# Mutating a helical minibinder against SecA

The surface covered by this binder is a set of beta strands, where hydrophobic side chains lie among polar and charged ones, together with neighboring loops and a positively charged tail. It belongs to a Bacillaceae sequence of the preprotein translocase subunit SecA, possibly a single domain of that protein.

Target sequence: MNVVHFYENKTSLLNQLLVRIPAIDDNIHIKGRKAKVVEIIQVDDHKYHVNVIFEKITKKQPLTKDLGKKKR

The starting minibinder, 89 residues long: SLFSAEEFEAAYDEVLEDYIEAIPDDEDNDDALFQNSINAVADAYLEKKLGATMDDVPEDLLEELAPIILAVRNKIEAKFRAAWARKRG

The two are predicted to dock like this:
Amino acid sequence: MNVVHFYENKTSLLNQLLVRIPAIDDNIHIKGRKAKVVEIIQVDDHKYHVNVIFEKITKKQPLTKDLGKKKR
Amino acid sequence: SLFSAEEFEAAYDEVLEDYIEAIPDDEDNDDALFQNSINAVADAYLEKKLGATMDDVPEDLLEELAPIILAVRNKIEAKFRAAWARKRG
């Protein structure tokens, strides 16, 4: 299980505990928004920093906003 | 350790039913939902224990928490899958 720090262009977004690290060019969801992984830096055996860029928001859809969406 | 596997399991028990209820009916990726439940409970556990979120604590503390969660992973996965099956059944 890895500690993964997600950030967008030097702005910290969130931390997650993940068994698998996303790959470059993967599309993932962060805070209900689609983001693309553009950089992965391993900072320790089980600690990664992952830089993403967000997809342009043209339409909002509610996801699990409450307990299931604690910025995870 | 600052963290306890038994305390984390108890925190998971407190959150699980609300977490399951909040899942949209069209969501069916149970492996991803289980992994997200761990992070949701970890955030709640840290808030209760330290008054801070996963985003606010030093990454070194998250490294300390990870093996604690792994120690109870099979137990909390069994609970998740039972609750998931009840909602879907």

All structures and binding effects here are computed estimates that only experiments could confirm. Each step made one mutation in the incumbent, the best design up to that point.

## Step 1: Asp55Glu

Asp55, in the binder's loop between helices 2 and 3, rested against target Leu14 and hydrogen-bonded to the backbone of Asn15. Glutamate was predicted to be unfavorable for binding, and the starting design stayed. The variant could not be placed reliably on the target. Since the charge was unchanged, the extra length was the likely problem.

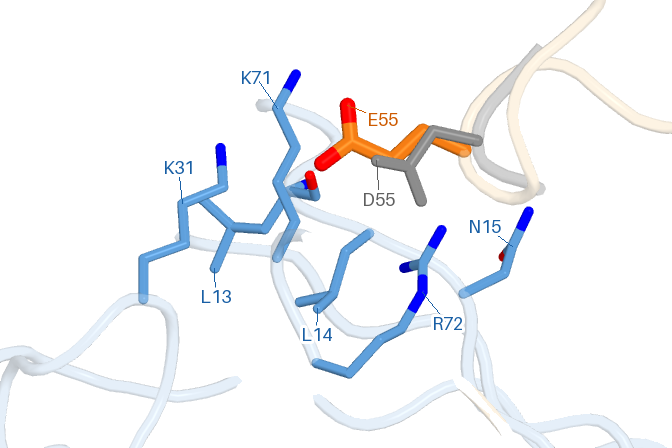
Asp55Glu laid onto the earlier pose near target Leu14 and Asn15, with the old side chain gray, the new one orange and target residues blue. Only one of the repeated predictions is pictured each time, with dashes for its possible hydrogen bonds; the text goes by what most predictions agree on, which may be fewer bonds.

## Step 2: Glu59Asp

On binder helix 3, Glu59 touched target Val3, hydrogen-bonded to His5 and His49, and formed a salt bridge with Lys47. With aspartate, the binder was predicted to outperform the incumbent by a wide margin, and replaced it.

Asp59 kept the links to His5 and Lys47. Elsewhere, binder Ala22 and Leu65 gained contacts with target Leu67 and Leu17, respectively, while some others were lost, including binder Asp60's salt bridge to Lys47. The shorter acid may have let the helix settle better while holding its main polar partners.

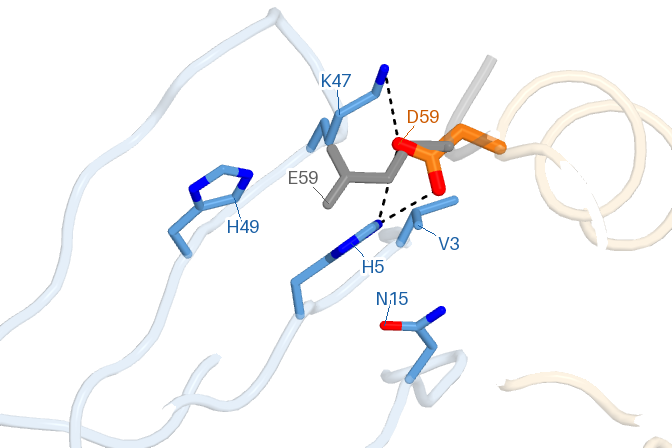
Glu59Asp beside target Val3, His5, Lys47 and His49.

## Step 3: Glu63Leu

One turn along helix 3, Glu63 only grazed target Val3 and Lys47. The prediction for leucine was roughly affinity-neutral, so it was not kept. Leu63 made fuller contact with both, but the binder shifted, and the salt bridge to Lys47 passed from binder Asp59 to Asp60. Gains and losses may have canceled.

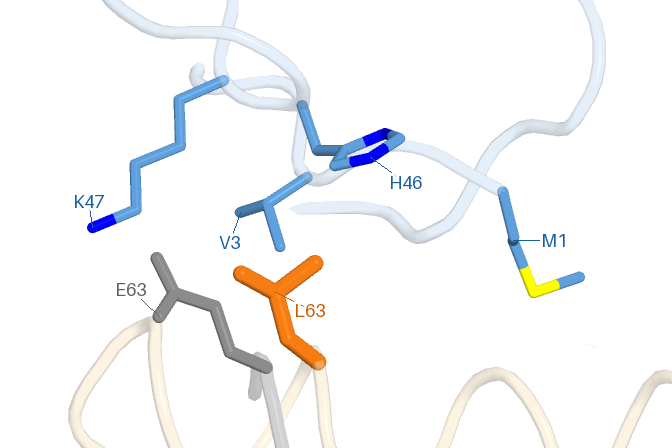
Glu63Leu with target Val3, His46 and Lys47.

## Step 4: Asp55Asn

This mutation removed the charge from binder Asp55, still seated against target Leu14 and the Asn15 backbone. Its computed effect was strongly unfavorable, and the incumbent stood. Asparagine made the same local contacts, although the pose moved and binder Ala22 left target Leu67. The charge may have mattered, but the local contacts did not explain so large a drop.

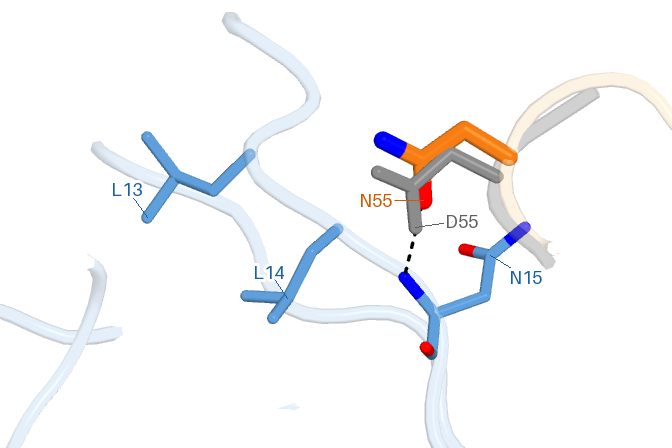
Asp55Asn near target Leu13, Leu14 and Asn15, with the old binder laid onto the new pose.

## Step 5: Met54Gln

In the same binder loop, Met54 lay against target Gln16 and Leu17, its backbone hydrogen-bonded to Asn15. The glutamine variant was predicted to fall far short of the incumbent and had no dependable pose. Glutamine is similar in length but polar, which suggests that this spot needed hydrophobic packing.

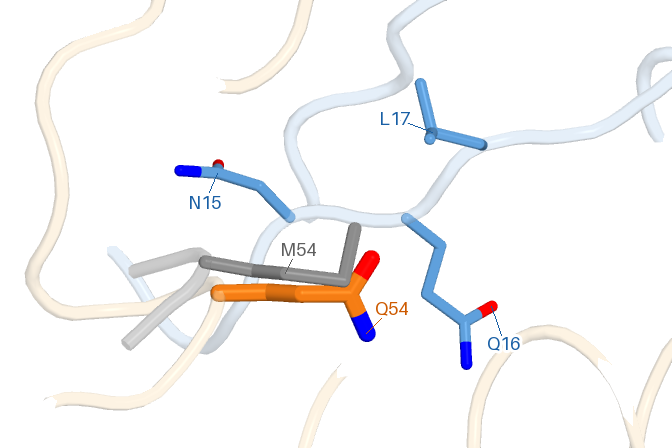
Met54Gln beside target Asn15, Gln16 and Leu17.

## Step 6: Lys49Gln

Lys49, on binder helix 2, had no lasting contact with the target. Glutamine was modelled as affinity-reducing and was dropped. It made no lasting contact either, so the interface offered no direct explanation.

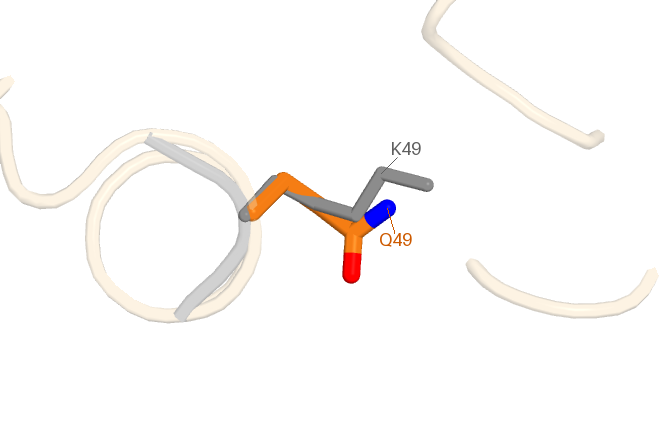
Lys49Gln, with the old binder laid onto the new pose and no target residue close enough to draw.

## Step 7: Asn39His

From binder helix 2, Asn39 touched target Gln16 and hydrogen-bonded to the backbone of Leu17. Histidine was predicted to be highly unfavorable, and no trustworthy pose emerged. A backbone partner has little freedom to adjust, so the bulkier ring probably could not reproduce the amide's bonding geometry.

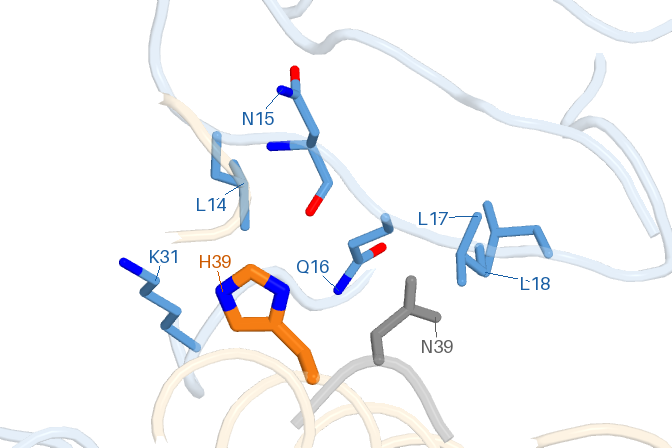
Asn39His near target Gln16, Leu17 and Leu18.

## Step 8: Met54Asn

Binder Met54, with its side chain on target Gln16 and Leu17, was next changed to asparagine. In the computation this binder badly underperformed the incumbent, and its placement was uncertain. As with glutamine, a polar amide seemed a poor substitute for methionine's flexible, greasy side chain.

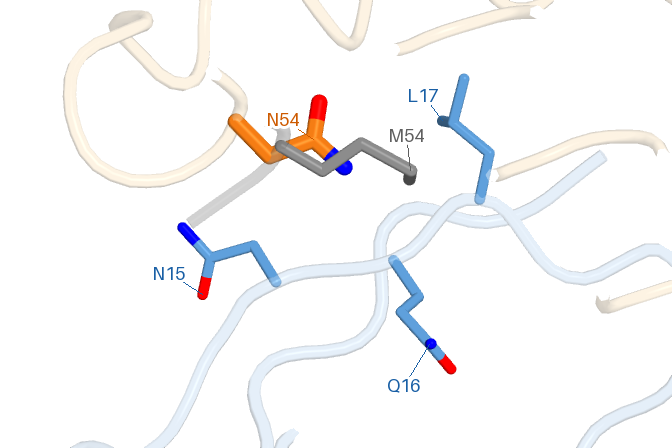
Met54Asn with target Asn15, Gln16 and Leu17.

## Step 9: Gln35Phe

Gln35, on binder helix 2, leaned on target Leu18. Phenylalanine was predicted to reduce affinity sharply and was not kept. The ring met target Val19 instead, the binder shifted, and its Ala22 lost target Leu67. Making room for the ring may have disturbed the wider fit.

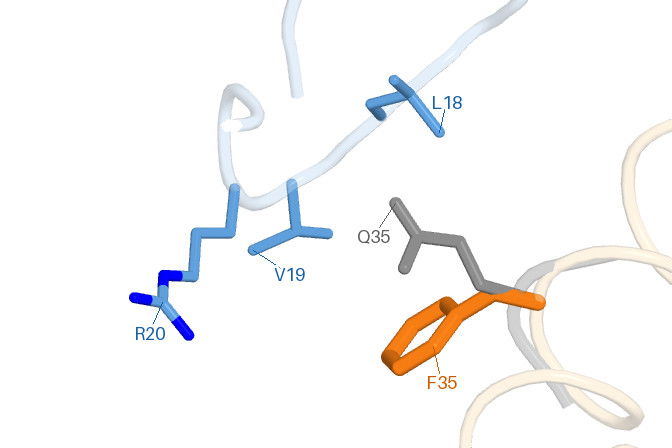
Gln35Phe beside target Leu18, Val19 and Arg20.

## Step 10: Asp59Trp

Binder Asp59 held a hydrogen bond to target His5 and a salt bridge to Lys47. Tryptophan's modelled effect was very unfavorable, so aspartate stayed.

The large ring spread over target Val3, His5, Val43, Lys47 and His49, and neighboring binder residues gained contacts too. Yet both polar bonds at position 59 were gone. Broader contact apparently could not replace a short, well-placed acid.

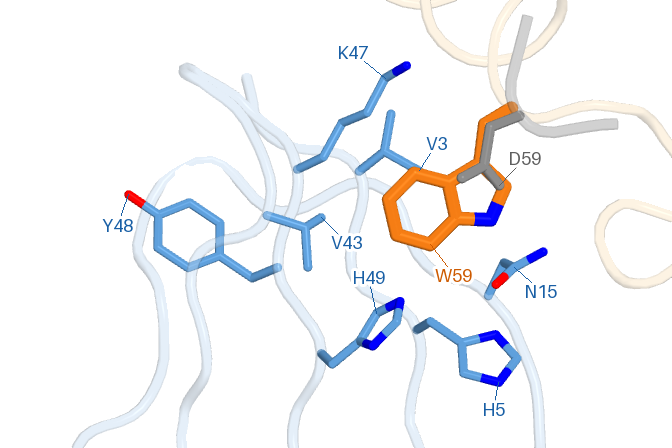
Asp59Trp among target Val3, His5, Val43, Lys47 and His49.

## Step 11: Glu63Phe

Binder Glu63, still only brushing target Val3 and Lys47, was replaced with an aromatic ring. The variant was predicted to outperform the incumbent and took its place.

Phe63 settled against target Val3 and His46, although binder Ala22 lost target Leu67 and binder Asp59 lay less closely against Lys47. Leucine had made little difference here, so hydrophobicity alone seemed insufficient. The ring's shape and its reach to His46 were the likelier advantage.

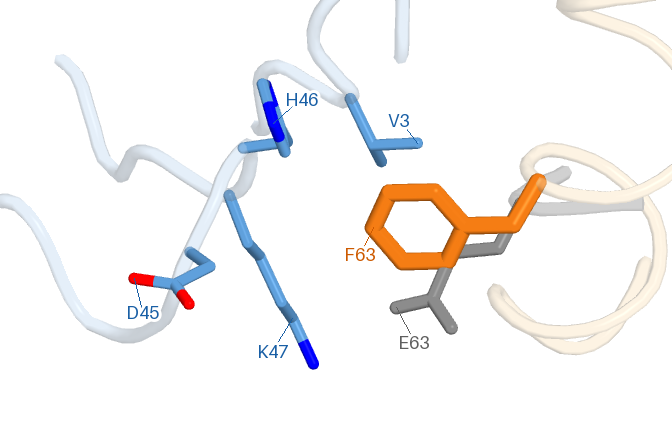
Glu63Phe with target Val3, His46 and Lys47.

## Step 12: Ala40Ile

Ala40, on binder helix 2, made only glancing contact with Lys70 in the target's tail. Isoleucine was computed to be affinity-enhancing and was carried forward. It rested against Arg72, the target's last residue. Arginine has a hydrocarbon stretch below its charged tip, and the larger side chain plausibly gave it a surface to lie on.

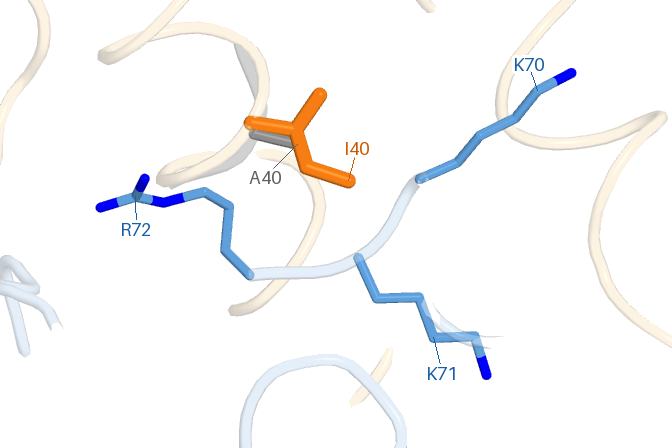
Ala40Ile beside target Lys70, Lys71 and Arg72.

## Step 13: Arg73Tyr

Arg73, on binder helix 3, scarcely reached target Val19. The prediction for tyrosine was unfavorable, and the incumbent held. Tyr73 contacted target Met1 and Val19, but target Arg72 lost its packing with binder Ile40 and the salt bridges it had with binder Asp43 and Asp55. The local gain probably cost more at the tail than it was worth.

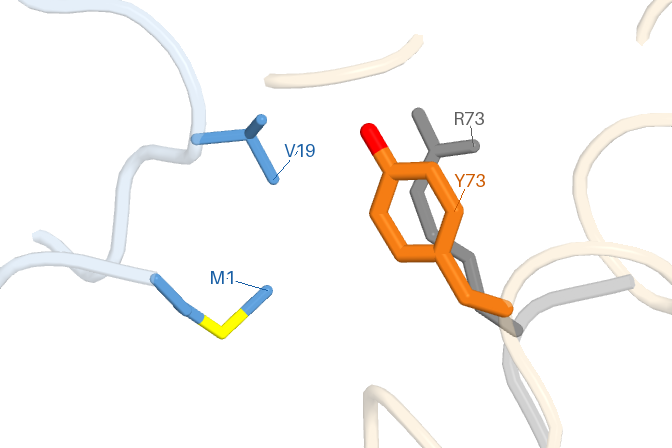
Arg73Tyr near target Met1 and Val19.

## Step 14: Asp55Lys

This mutation reversed the charge of binder Asp55, which by now paired with target Arg72 as well as contacting Leu14 and Asn15. The variant was predicted to trail the incumbent by a long way. Lys55 touched target Ser12 instead, and binder Ile40 and Asp43 also lost their links to Arg72. Repulsion from the positive tail and the missing backbone bond were both plausible causes.

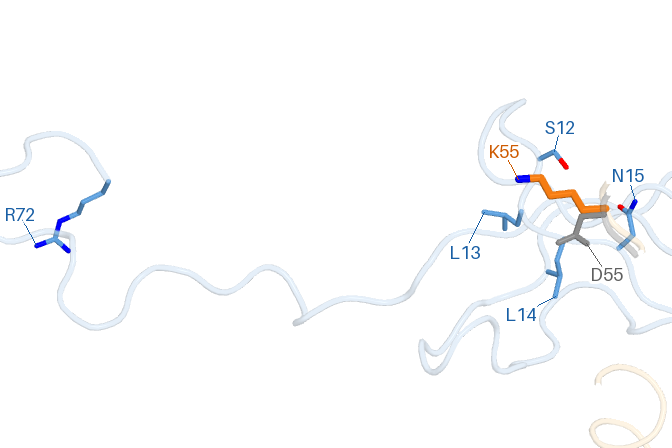
Asp55Lys with target Ser12, Leu14, Asn15 and Arg72.

## Step 15: Asp55Asn

Asparagine was tried again, now in a binder whose Asp55 had a salt bridge to target Arg72. It was modelled as strongly affinity-reducing. Asn55 kept the contacts with target Leu14 and Asn15 and added a hydrogen bond to the Leu13 backbone, but the pose shifted and Arg72 lost both salt bridges and its contact with binder Ile40. Together, the variants at position 55 suggested a need for both negative charge and short reach.

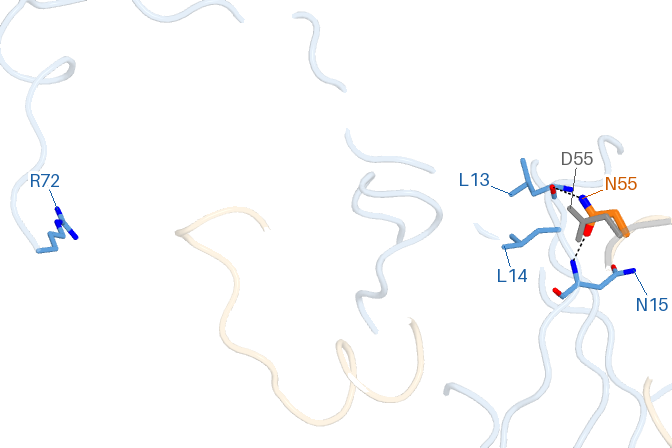
Asp55Asn beside target Leu13, Leu14, Asn15 and Arg72.

## Step 16: Ile76Leu

Ile76, on binder helix 3, had no consistent partner on the target. Leucine had essentially no predicted effect and was not adopted. It also stayed out of the interface, so a swap between similar hydrophobic residues presumably changed little.

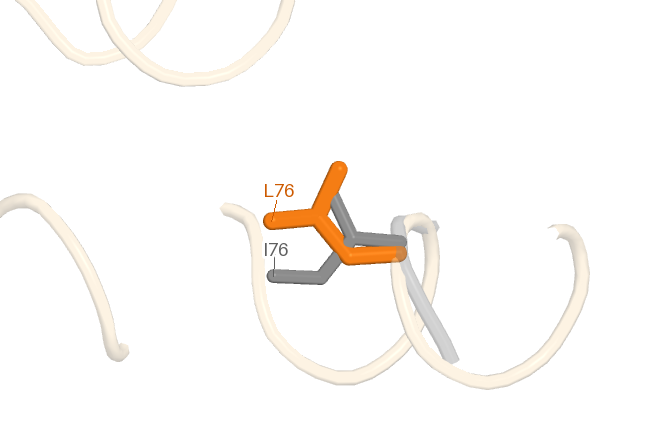
Ile76Leu, with the old binder laid onto the new pose and no target residue near enough to show.

## Step 17: Asp43Lys

Asp43, on binder helix 2, lay against target Arg72 and formed a salt bridge with it. With lysine, the binder was predicted to perform far below the incumbent and could not be positioned with confidence. The mutation likely turned an attraction to the tail into a repulsion.

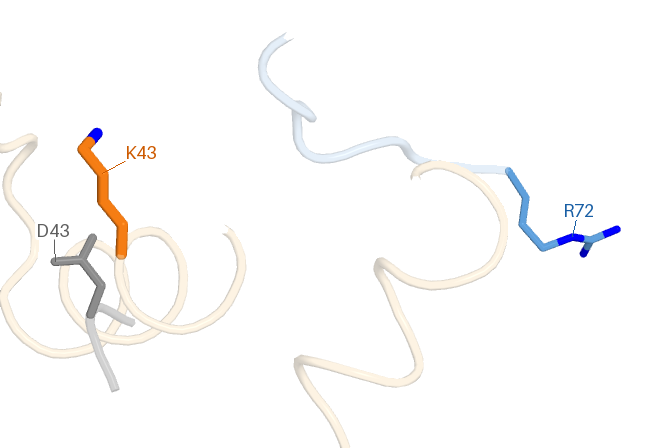
Asp43Lys next to target Arg72.

## Step 18: Asn36Asp

Also on binder helix 2, Asn36 hydrogen-bonded to the backbone of target Arg72. Aspartate brought a large computed loss of affinity. In a shifted pose, Asp36 contacted target His29, Ile30, Lys31 and Gly32, while Arg72 lost its links to binder Ile40, Asp43 and Asp55.

Asparagine's side chain can donate a hydrogen bond and a charged aspartate's cannot, which may explain why an acid fared poorly even beside a positive tail.

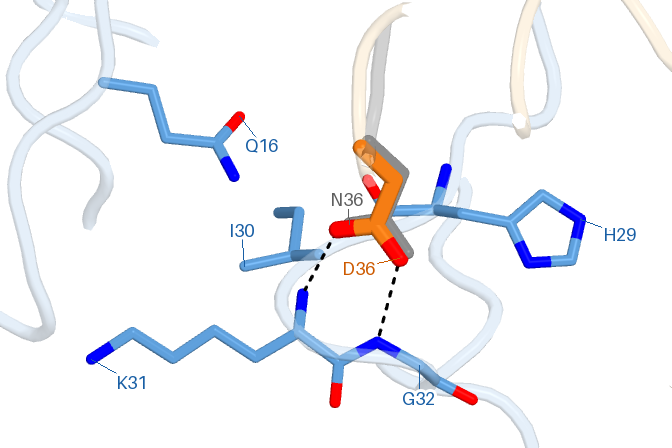
Asn36Asp near target His29, Ile30, Lys31 and Gly32, with the old binder laid onto the new pose.

## Step 19: Asp43Gly

This mutation removed the side chain that paired binder Asp43 with target Arg72. The predicted effect was severely unfavorable, with no reliable pose, and the incumbent remained. Losing the salt bridge may have been enough even without lysine's repulsion, though glycine could also have destabilized the helix.

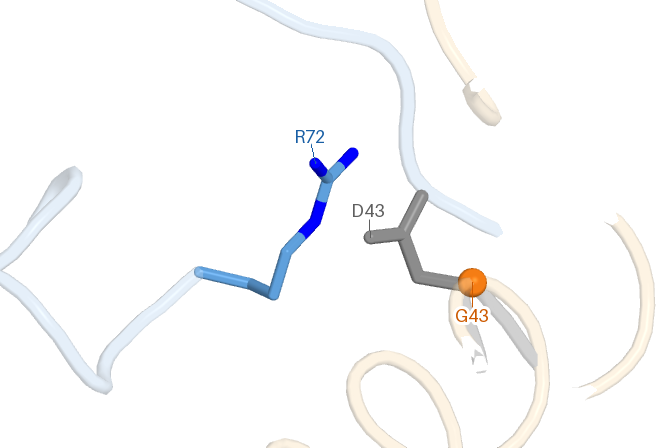
Asp43Gly laid onto the earlier pose beside target Arg72.

## The design with Ala40Ile, Glu59Asp and Glu63Phe

The best design in the series carried these three mutations and was predicted to bind far better than the start, with a confidently modelled interface.

Its sequence: SLFSAEEFEAAYDEVLEDYIEAIPDDEDNDDALFQNSINIVADAYLEKKLGATMDDVPDDLLFELAPIILAVRNKIEAKFRAAWARKRG

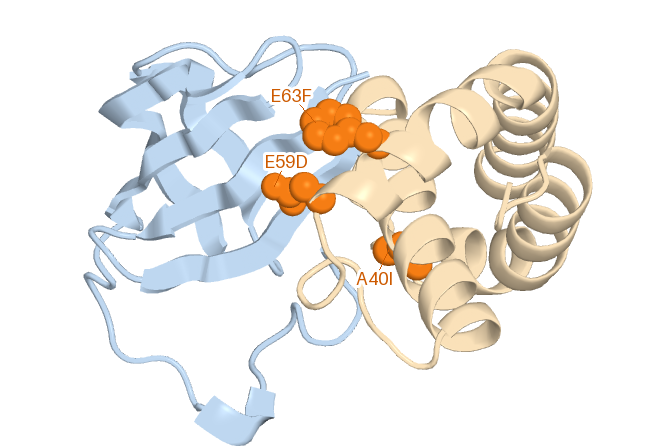
The whole final complex, with the target pale blue, the binder pale orange and the side chains of Ile40, Asp59 and Phe63 as orange spheres.

## What this target wants from a binder

On binder helix 3, the predictions favor a short acid at position 59 for target His5 and Lys47, and an aromatic ring at 63 for target Val3 and His46. Binder Leu62, Leu65, Ala66, Ile69 and Leu70 formed a hydrophobic face over target Met1, Val3 and Leu17, though none was varied.

Along the target strand from Leu14 to Leu17, they favor the binder's hydrophobic Met54 and two compact partners for the target backbone, Asn39 and Asp55. Around target Arg72, they favor an amide at binder position 36, a larger hydrophobic side chain than alanine at 40, and aspartates at 43 and 55.

The predictions argue against polar amides at binder position 54, rings at 35, 39, 59 or 73 like those tried, a longer acid at 55, a new acid at 36, and removing or reversing the charge at 43 or 55. Added packing was favored where the existing polar bonds survived, and did not make up for breaking them.